The target is the protein component of ribonuclease P from a member of the Dermabacteraceae, a small, strongly basic protein. In bacteria, this protein assists the RNA subunit that trims the leader from precursor transfer RNAs. The binder is a nanobody of 124 residues. Everything below, structures and outcomes alike, is computed by a structure prediction model, and none of it has been tested at the bench.

Target sequence: MRAASRLRHNDDFRLTTRQGVSAARSHVVVHLAILSSPEVKRIQEEPRVGFVVSKKVGNSVVRSRTKRRLREIMRARLDRLPAYATVVVRTRAGINDIGHDTLVSEVDSALTSALGKLAKRNATHEGTRG

Starting nanobody sequence: EVQLVESGGGLVQPGGSLRLSCAASGRIDSTYNAGWYRQAPGKGRELVAGIYALVGSTGYADSVKGRFTISRDNAKNTLYLQMNSLRPEDTAVYYCAFARYPGGSLRRRNVAYWGQGTLVTVSS

Predicted complex (target, then binder):
């Protein structure tokens, strides 16, 4: 995943988790937000993705492997993310015990759910009642 | 099935105005990001204006800022581009464009729904 597509600042991680929508599955949680819109100098901006791998997942080797698995899964999904989106993918217990296809399925399901929640939130705020 | 009906193009003098319309049907609703692309002769398509439902804002290419205004009528499911102070370099085929997914990007590869194109010619 390109460096420009990586979420880098602690504030962005915290704000995505606190202000975004989320969807949890057995082994992952996906947080999705559109943080405070910058003045739009560029007509488009790449979505950015960050990962939080709990120390409970294992030692540094295990955590790095887990992060790499999640990064590859999300790399293939960047084109599905909203413009200006930030995404945080967090691990849950037992993630080392599942196969790749199961992990992909959980990430896809959670991401689809989070996308739906975000769309509903914005339709309520910008709909016919506004 | 999604259908897009564009209108409003034509010949106009420099300094003039045109308003483009794009009526969308099918599963496209106000949760889909929408924009206007243009393609000048011999050039690639460029995004000139976007309306971003989840952000709640609009964006413009530098070449059209202050002259073009994108807007959307959710009740009519219609996208508009008001083009003022037109210049010869605005001559292009204009395409309405809708993202593949709700909230989705307006990058060219992420546009799933394109209008047929409407020609705008700015000439004396």
């Amino acid at each position: 995943m390109r460096a420009a597509s990586r979420l880098r600042h602690n504030d962005d991680f915290r704000l995505t988790t606190r202000q975004g929508v989320s969807a949890a599955r057995s082994h992952v949680v996906v947080h999705l937000a559109i943080l405070s819109s910058p003045e739009v100098k560029r007509i488009q901006e790449e979505p950015r993705v960050g990962f939080v791998v709990s120390k409970k997942v294992g030692n540094s080797v295990v955590r790095s492997r887990t992060k790499r698995r999640l990064r590859e899964i999300m790399r293939a999904r960047l084109d599905r993310l909203p413009a200006y989106a930030t995404v945080v993918v967090r691990t849950r217990a037992g993630i080392n015990d599942i196969g790749h296809d199961t992990l992909v399925s959980e990430v896809d399901s959670a991401l689809t759910s989070a996308l739906g929640k975000l769309a509903k939130r914005n339709a309520t705020h910008e709909g016919t009642r506004g | 099935e999604v259908q897009l009906v564009e209108s409003g193009g034509g010949l106009v003098q420099p300094g003039g105005s045109l308003r483009l319309s794009c009526a969308a049907s099918g599963r496209i609703d106000s949760t889909y990001n929408a924009g206007w692309y243009r393609q000048a002769p011999g050039k690639g398509r460029e995004l000139v204006a976007g309306i971003y439902a989840l952000v709640g804002s609009t964006g413009y290419a530098d070449s059209v800022k202050g002259r073009f205004t994108i807007s959307r009528d959710n009740a009519k499911n219609t996208l508009y581009l008001q083009m003022n102070s037109l210049r010869p370099e605005d001559t292009a085929v204009y395409y309405c464009a809708f993202a593949r997914y709700p909230g989705g990007s307006l990058r060219r590869r992420n546009v799933a729904y394109w209008g047929q194109g409407t020609l705008v010619t700015v000439s004396s």

Both chains are numbered sequentially from their first residue, so the nanobody numbers don't follow an antibody scheme. The site on the target is built mostly from loops. One stretch runs from I34 through P38 and V40 to P47, another from L81 to Y84, and R2 lies nearby. Helical residues D79, R80, L118, A119 and N122 complete it. The surface is therefore mixed: greasy patches around I34, P82 and L118, acidic side chains at E45, E46 and D79, and exposed backbone that can hydrogen bond.

The opening design carries L54->Y, in CDR2 of the starting nanobody. When this mutation is modeled, the predicted complex with the target is strongly stabilized. With L54, the model settles on no reliable placement, so there are no old contacts to compare. Y54 lies against the target's I34, P82, L118 and N122. A likely reason is that the large aromatic ring covers more of this mostly apolar patch than leucine can. Y54 joins the template.

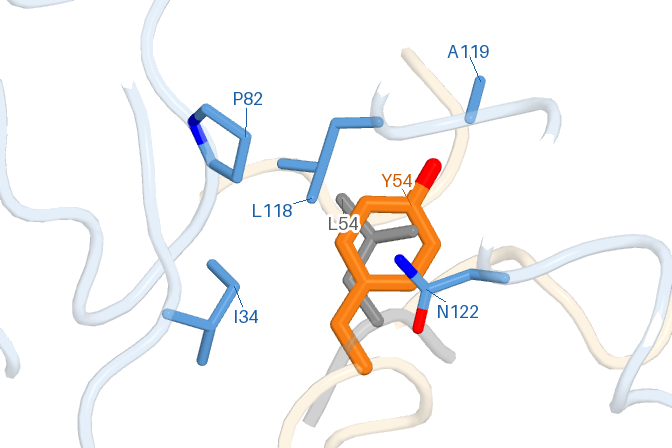
The L54->Y mutation, with the old side chain in gray, the new one in orange and target residues I34, P82, L118, A119 and N122 in blue. Here and below, any dashes link polar atoms that lie close in one sampled model; the discussion ignores those that don't recur across predictions.

The next design pairs V55->P in CDR2 with S105->T in CDR3. For this double variant, predicted affinity relative to the template falls sharply. In the template, V55 rests on the target's Y84, while S105 makes only slight contact with L81 and A83. With both mutations in place, the model loses confidence in where the nanobody sits. Proline may disturb the CDR2 loop, since it restricts the backbone, but the pair doesn't show which mutation does the harm. The template stays as it was.

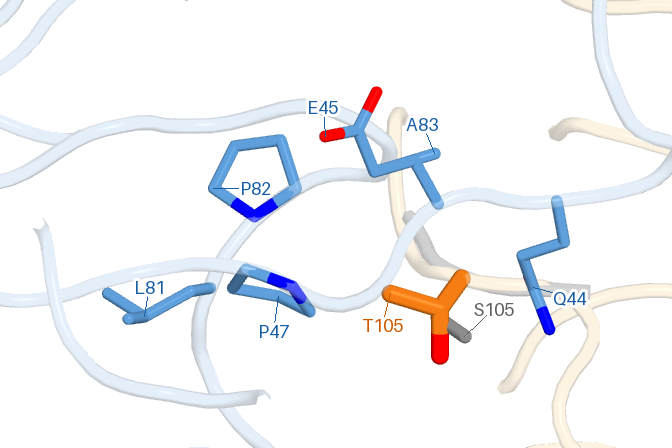
The S105->T mutation beside target residues Q44, E45, P47, L81, P82 and A83.

Now two neighboring arginines in CDR3 change together, R107->F and R108->E. This variant is predicted to bind the target more strongly than the template does. R107 forms salt bridges with the target's E46 and D79 but also sits near R2, which has the same charge. F107 gives those up, packs on Q44, E45 and E46, and hydrogen bonds through its backbone to Q44. Position 108 has no steady target contact before or after. Elsewhere, R109 gains a salt bridge with E46 and S105 settles on A83. Relief from the like charge of R2 may contribute, though the two mutations aren't separated. Both are carried forward.

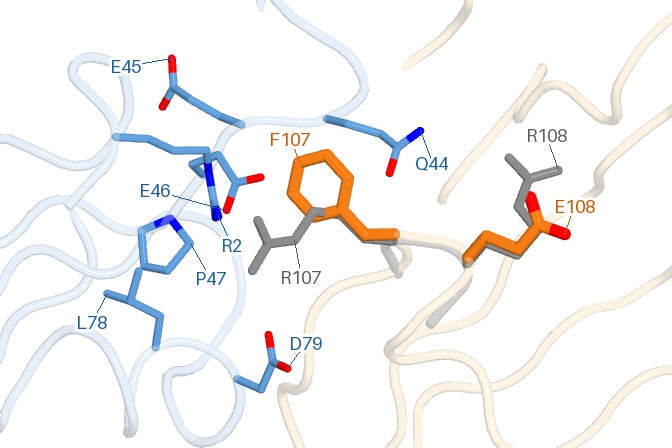
The R107->F and R108->E mutations near target residues R2, Q44, E45, E46, P47, L78 and D79.

A53->S in CDR2 comes next, together with S105->T, this time on a template that keeps V55. When the pair is modeled, the predicted complex is stabilized. Residue 53 touches nothing steadily on the target as alanine or as serine. S105 packs on A83, and T105 reaches P47 as well; Y101 also gains packing on D79. The extra methyl group of threonine plausibly accounts for the wider contact, although S53 can't be excluded as a contributor. Both mutations enter the template.

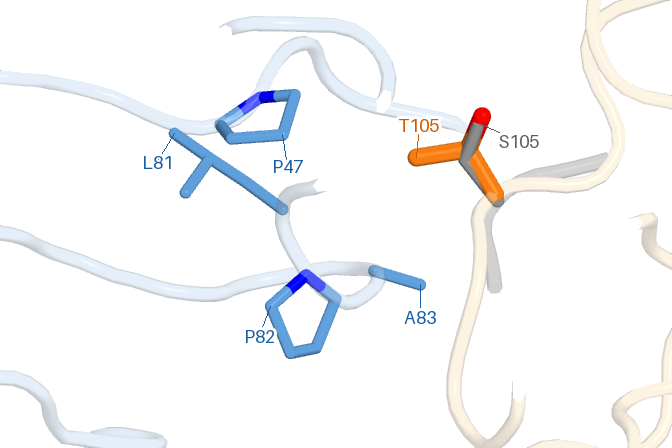
The S105->T mutation with target residues P47, L81, P82 and A83.

Two CDR3 positions change in the following design, Y101->V and G103->R. For this variant, predicted affinity for the target falls relative to the template. Y101 packs on the target's D79 and R80, whereas V101 only grazes D79. The backbone of residue 103 keeps its hydrogen bond with the backbone of A83 even as arginine. N110 gains a hydrogen bond to D79, but V55 loses its packing on Y84. Valine's smaller size probably explains the thinner contact at 101; whether R103 adds a cost of its own is unresolved. The template is unchanged.

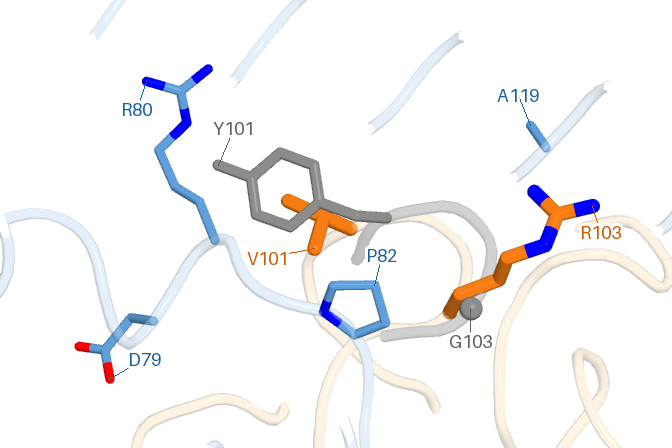
The Y101->V and G103->R mutations near target residues D79, R80, P82 and A119.

N33->K in CDR1 and F107->Y in CDR3 are tried together. The double variant is predicted to bind far more weakly than the template. N33 makes only a light contact with the target's A83, while F107 packs on Q44, E45 and E46 and holds Q44 through a backbone hydrogen bond. In the variant, neither residue can be placed reliably. Tyrosine is close to phenylalanine in size and shape, and N33 contributes little, so the old contacts don't explain so large a loss. Neither mutation is kept.

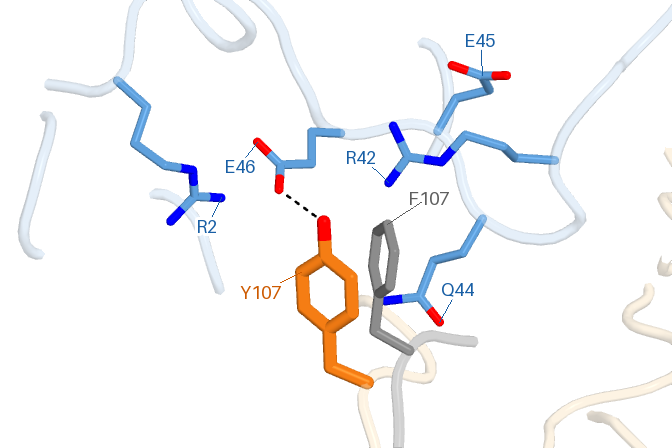
The F107->Y mutation with target residues R2, R42, Q44, E45 and E46.

V55->P returns, now alone. When it is modeled, the predicted complex with the target is destabilized, though a pose survives. V55's packing on Y84 gives way to faint contact with the target's S36, S37 and E126. The neighboring Y54 also loses P82, L118 and A119. Proline's restricted backbone may shift the loop enough to pull that tyrosine off its patch. With no partner mutation here, the predicted loss belongs to proline itself. V55 remains in the template.

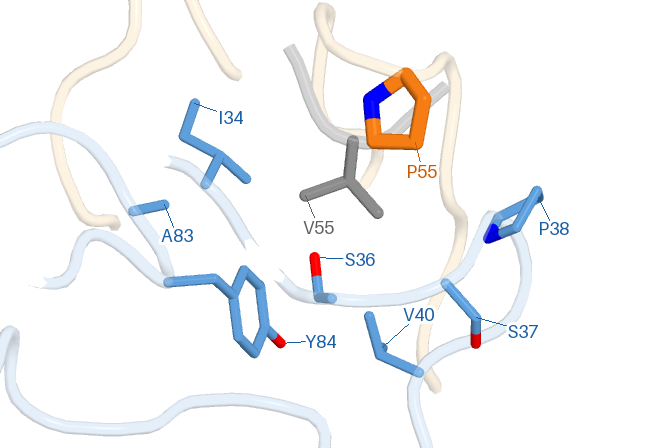
The V55->P mutation with target residues I34, S36, S37, P38, V40, A83 and Y84.

Another CDR2 change, Y52->L, is also tested by itself. For this variant, predicted affinity for the target falls steeply relative to the template. The side chain of Y52 hydrogen bonds to the backbone of the target's I43, and its ring packs on A83 and Y84. Once leucine replaces it, the model has no dependable pose. Leucine is apolar and can't make the side-chain hydrogen bond, which probably matters here. The template keeps Y52.

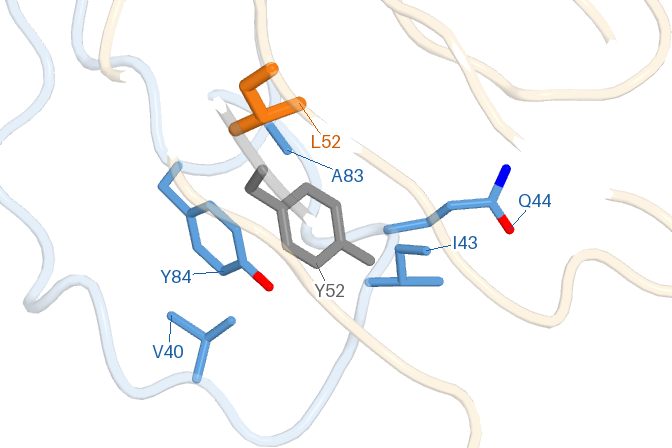
The Y52->L mutation with target residues V40, I43, Q44, A83 and Y84.

The following design alters CDR3 at two places, T105->N and R109->F. Its binding to the target is predicted to be much weaker than the template's. N105 still packs on A83 and gains a side-chain hydrogen bond to the backbone of L81, but it loses P47. R109, which bridges to the target's E46 and D79 despite lying near R2, becomes a phenylalanine with no steady contact. The missing positive charge opposite two acids is a reasonable suspect, but the share due to N105 is unknown. Neither mutation is adopted.

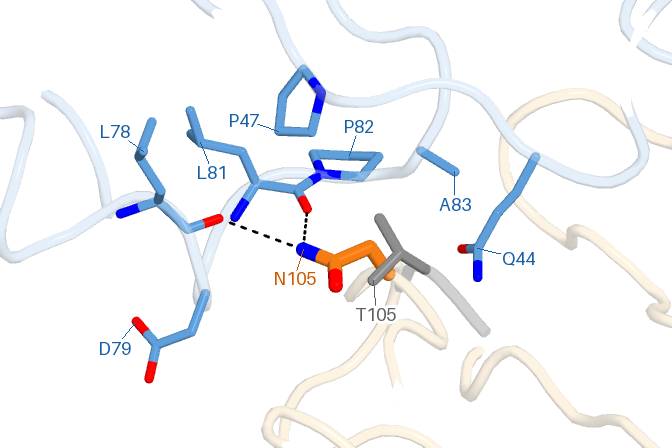
The T105->N mutation with target residues Q44, P47, L78, D79, L81, P82 and A83.

Y54->K and F107->H come as a pair. When they are modeled, the predicted complex is severely destabilized. Y54 covers the target's I34, P82, L118, A119 and N122, and F107 covers Q44, E45 and E46 while its backbone bonds to Q44. With both replaced, no trustworthy pose remains. A charged lysine is poorly matched to the largely apolar patch under residue 54, which may be part of the problem, but H107 can't be cleared. The template is retained.

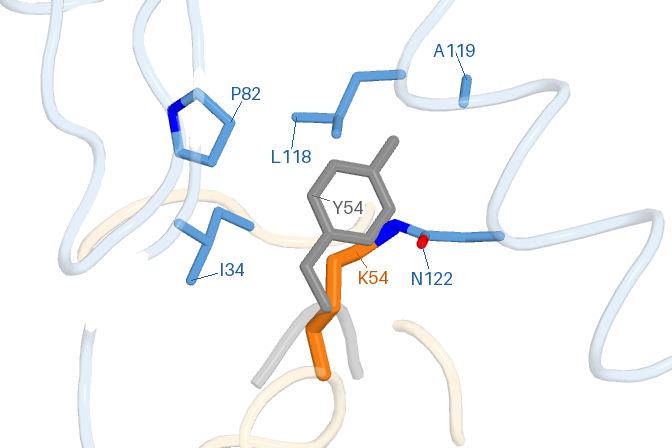
The Y54->K mutation with target residues I34, P82, L118, A119 and N122.

S57->T in CDR2 is joined by G104->Y in CDR3. For this variant, predicted affinity relative to the template drops heavily. S57 lightly touches V40 on the target, and T57 packs on Y84 instead. G104 grazes L81, P82 and A83, and Y104 moves to R80. V55 gains I34 and R109 gains packing on D79, but L47 loses Q44, Y54 loses A119 and Y101 loses D79. A bulky tyrosine in place of glycine may crowd its neighbors out of position, though the pair leaves this open. Both mutations are dropped.

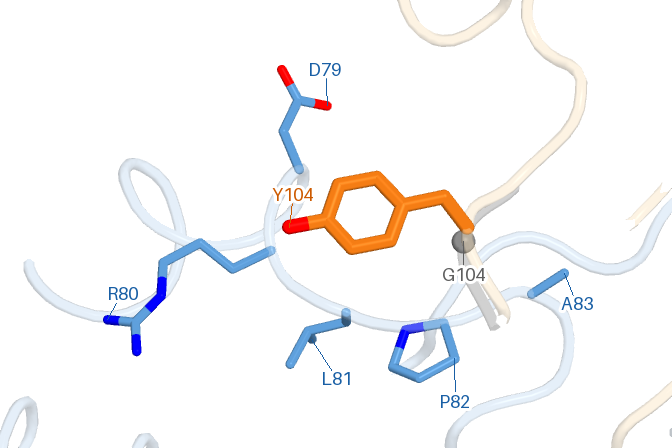
The G104->Y mutation with target residues D79, R80, L81, P82 and A83.

Y52->L reappears, accompanied by V55->I. The double variant is predicted to bind far more weakly than the template. The template's Y52 has its hydrogen bond to the I43 backbone and its packing on A83 and Y84, and V55 also packs on Y84. The variant yields no credible pose. Because L52 alone already brings a similarly large predicted loss, missing tyrosine chemistry is again a fair explanation, and the effect of I55 stays hidden. The template stands.

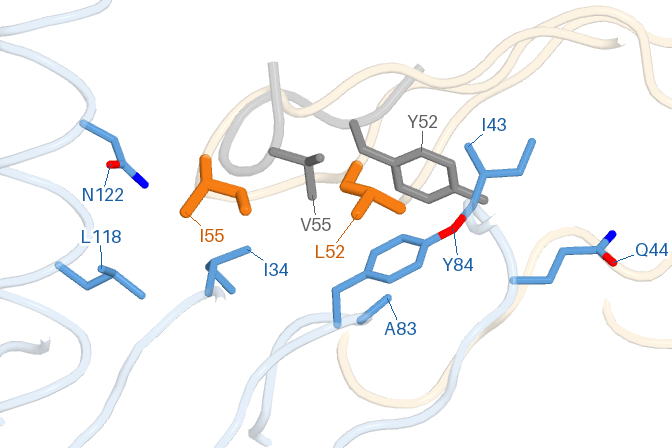
The Y52->L and V55->I mutations with target residues I34, I43, Q44, A83, Y84, L118 and N122.

Both CDR2 tyrosines change in the next design, Y52->G and Y54->H. When this pair is modeled, the predicted complex is greatly destabilized. Y52 supplies the bond to I43 and packing on A83 and Y84; Y54 supplies the packing on I34, P82, L118, A119 and N122. Neither replacement can be placed with any assurance. Glycine has no side chain to bond or pack with, so a loss at 52 is expected, but the contribution of H54 isn't isolated. Both tyrosines stay.

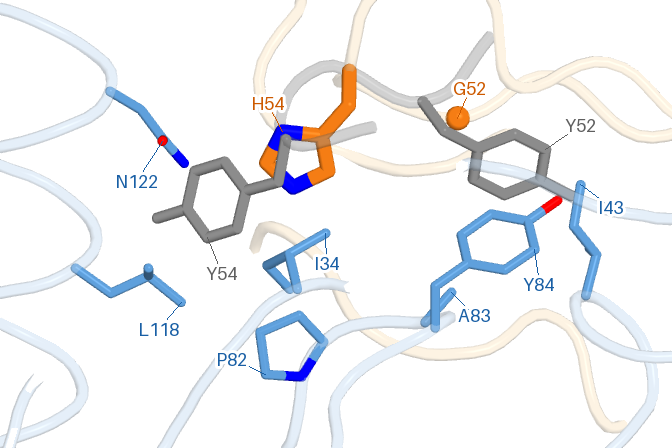
The Y52->G and Y54->H mutations with target residues I34, I43, P82, A83, Y84, L118 and N122.

Position 52 is revisited with a single mutation, Y52->W. For this variant, predicted affinity for the target stays about level with the template. W52 keeps the side-chain hydrogen bond to the backbone of I43 and the packing on A83 and Y84, and it adds packing on I43 and Q44. Tryptophan is also aromatic and able to hydrogen bond, which probably explains why it substitutes well. The added packing brings no clear predicted gain, and Y52 remains in the template.

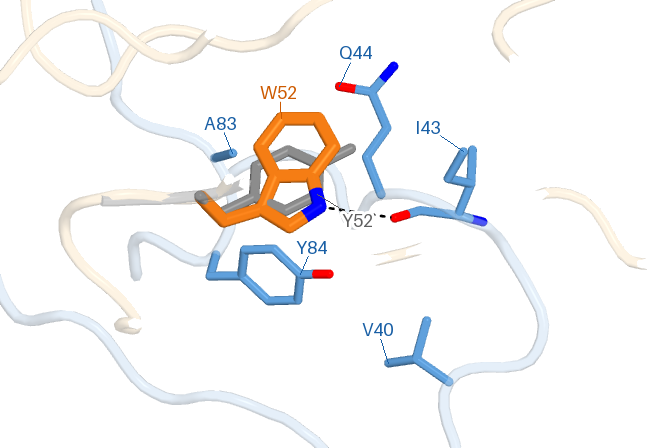
The Y52->W mutation with target residues V40, I43, Q44, A83 and Y84.

In CDR3, L106->V is made alone. The variant is predicted to bind the target much more weakly than the template. The one steady contact of L106 is a hydrogen bond from its backbone to Q44, and the model finds no secure pose with valine. Valine also has a backbone that could make such a bond, so the listed contact doesn't explain the size of the drop. L106 is kept.

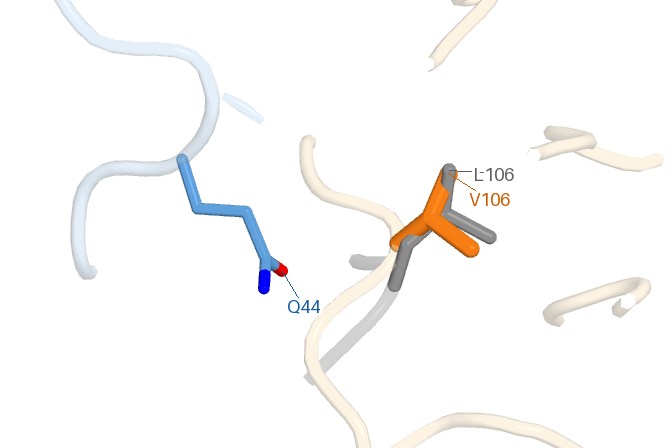
The L106->V variant laid onto the earlier design's pose, with target residue Q44.

G103->I and T105->K are introduced together. When they are modeled, the predicted complex is strongly destabilized. G103 pairs backbone to backbone with the target's A83, and T105 packs on P47 and A83. Neither new residue has a reliable position. Lysine places a charge where threonine meets apolar side chains, which may hurt, but the part played by I103 can't be separated. The template doesn't change.

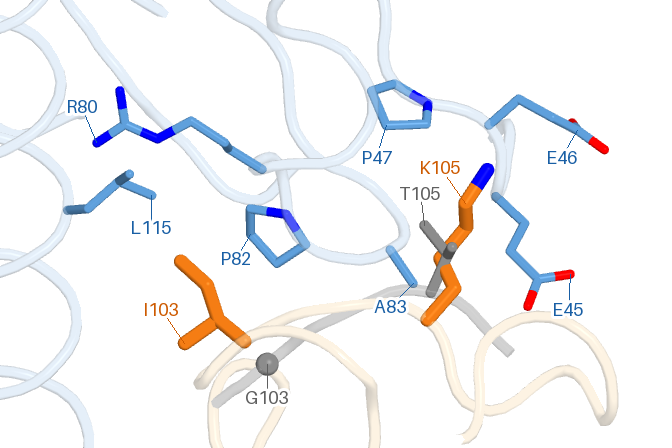
The G103->I and T105->K mutations with target residues E45, E46, P47, R80, P82, A83 and L115.

Y54->Q is combined with Y101->D. For this variant, predicted affinity for the target falls far below the template's. Q54 retains only N122 out of the five residues that Y54 covers, and D101 has no steady contact where Y101 packs on D79 and R80. Both positions lose an aromatic ring, a plausible cause of the shrunken contact, with no way to divide the blame. Neither mutation is carried forward.

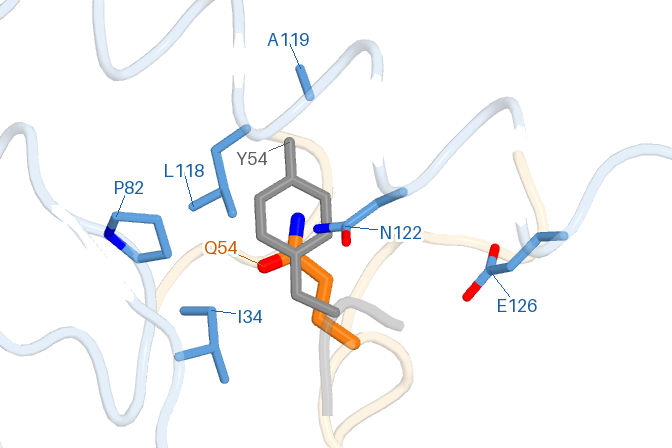
The Y54->Q mutation with target residues I34, P82, L118, A119, N122 and E126.

The best design overall is therefore the template reached with A53->S and S105->T, which also carries L54->Y, R107->F and R108->E. It is predicted to bind far better than the starting nanobody, and its modelled interface is confident.

Final nanobody sequence: EVQLVESGGGLVQPGGSLRLSCAASGRIDSTYNAGWYRQAPGKGRELVAGIYSYVGSTGYADSVKGRFTISRDNAKNTLYLQMNSLRPEDTAVYYCAFARYPGGTLFERNVAYWGQGTLVTVSS

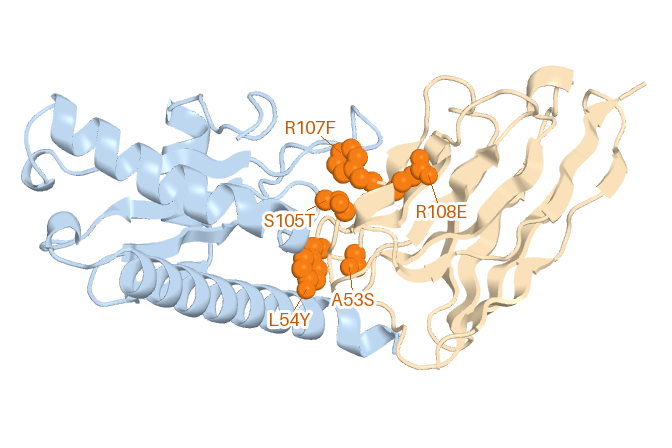
The whole final complex, with the target in pale blue, the nanobody in pale orange and the side chains that differ from the start as orange spheres.

What the predictions favor is an interface shared by CDR2 and CDR3. At 54, they favor tyrosine spread over the target's I34, P82, L118, A119 and N122; lysine, histidine and glutamine all fare badly there, though always alongside another mutation. At 52, they favor an aromatic side chain that can also hydrogen bond to the backbone of I43. Tyrosine and tryptophan are about equal, and leucine fails on its own. Valine suits 55 against Y84, proline is best avoided, and isoleucine is unresolved.

In CDR3, the favored residues are phenylalanine at 107, over Q44, E45 and E46, and arginine at 109, facing the acids E46 and D79. Tyrosine at 101 covers D79 and R80, and threonine at 105 fits between P47 and A83. The alternatives at these four positions were mostly tried in pairs, so those preferences are tentative. Leucine at 106 has firmer support, since valine alone is costly, even if the contacts don't say why. Glycine at 103 pairs with the backbone of A83, and glycine at 104 leaves room beside L81 to A83; larger residues at either place came only in losing pairs. Overall, the predictions favor aromatic rings on the greasy patches, positive charge facing the acids, and a CDR2 loop free of proline at 55.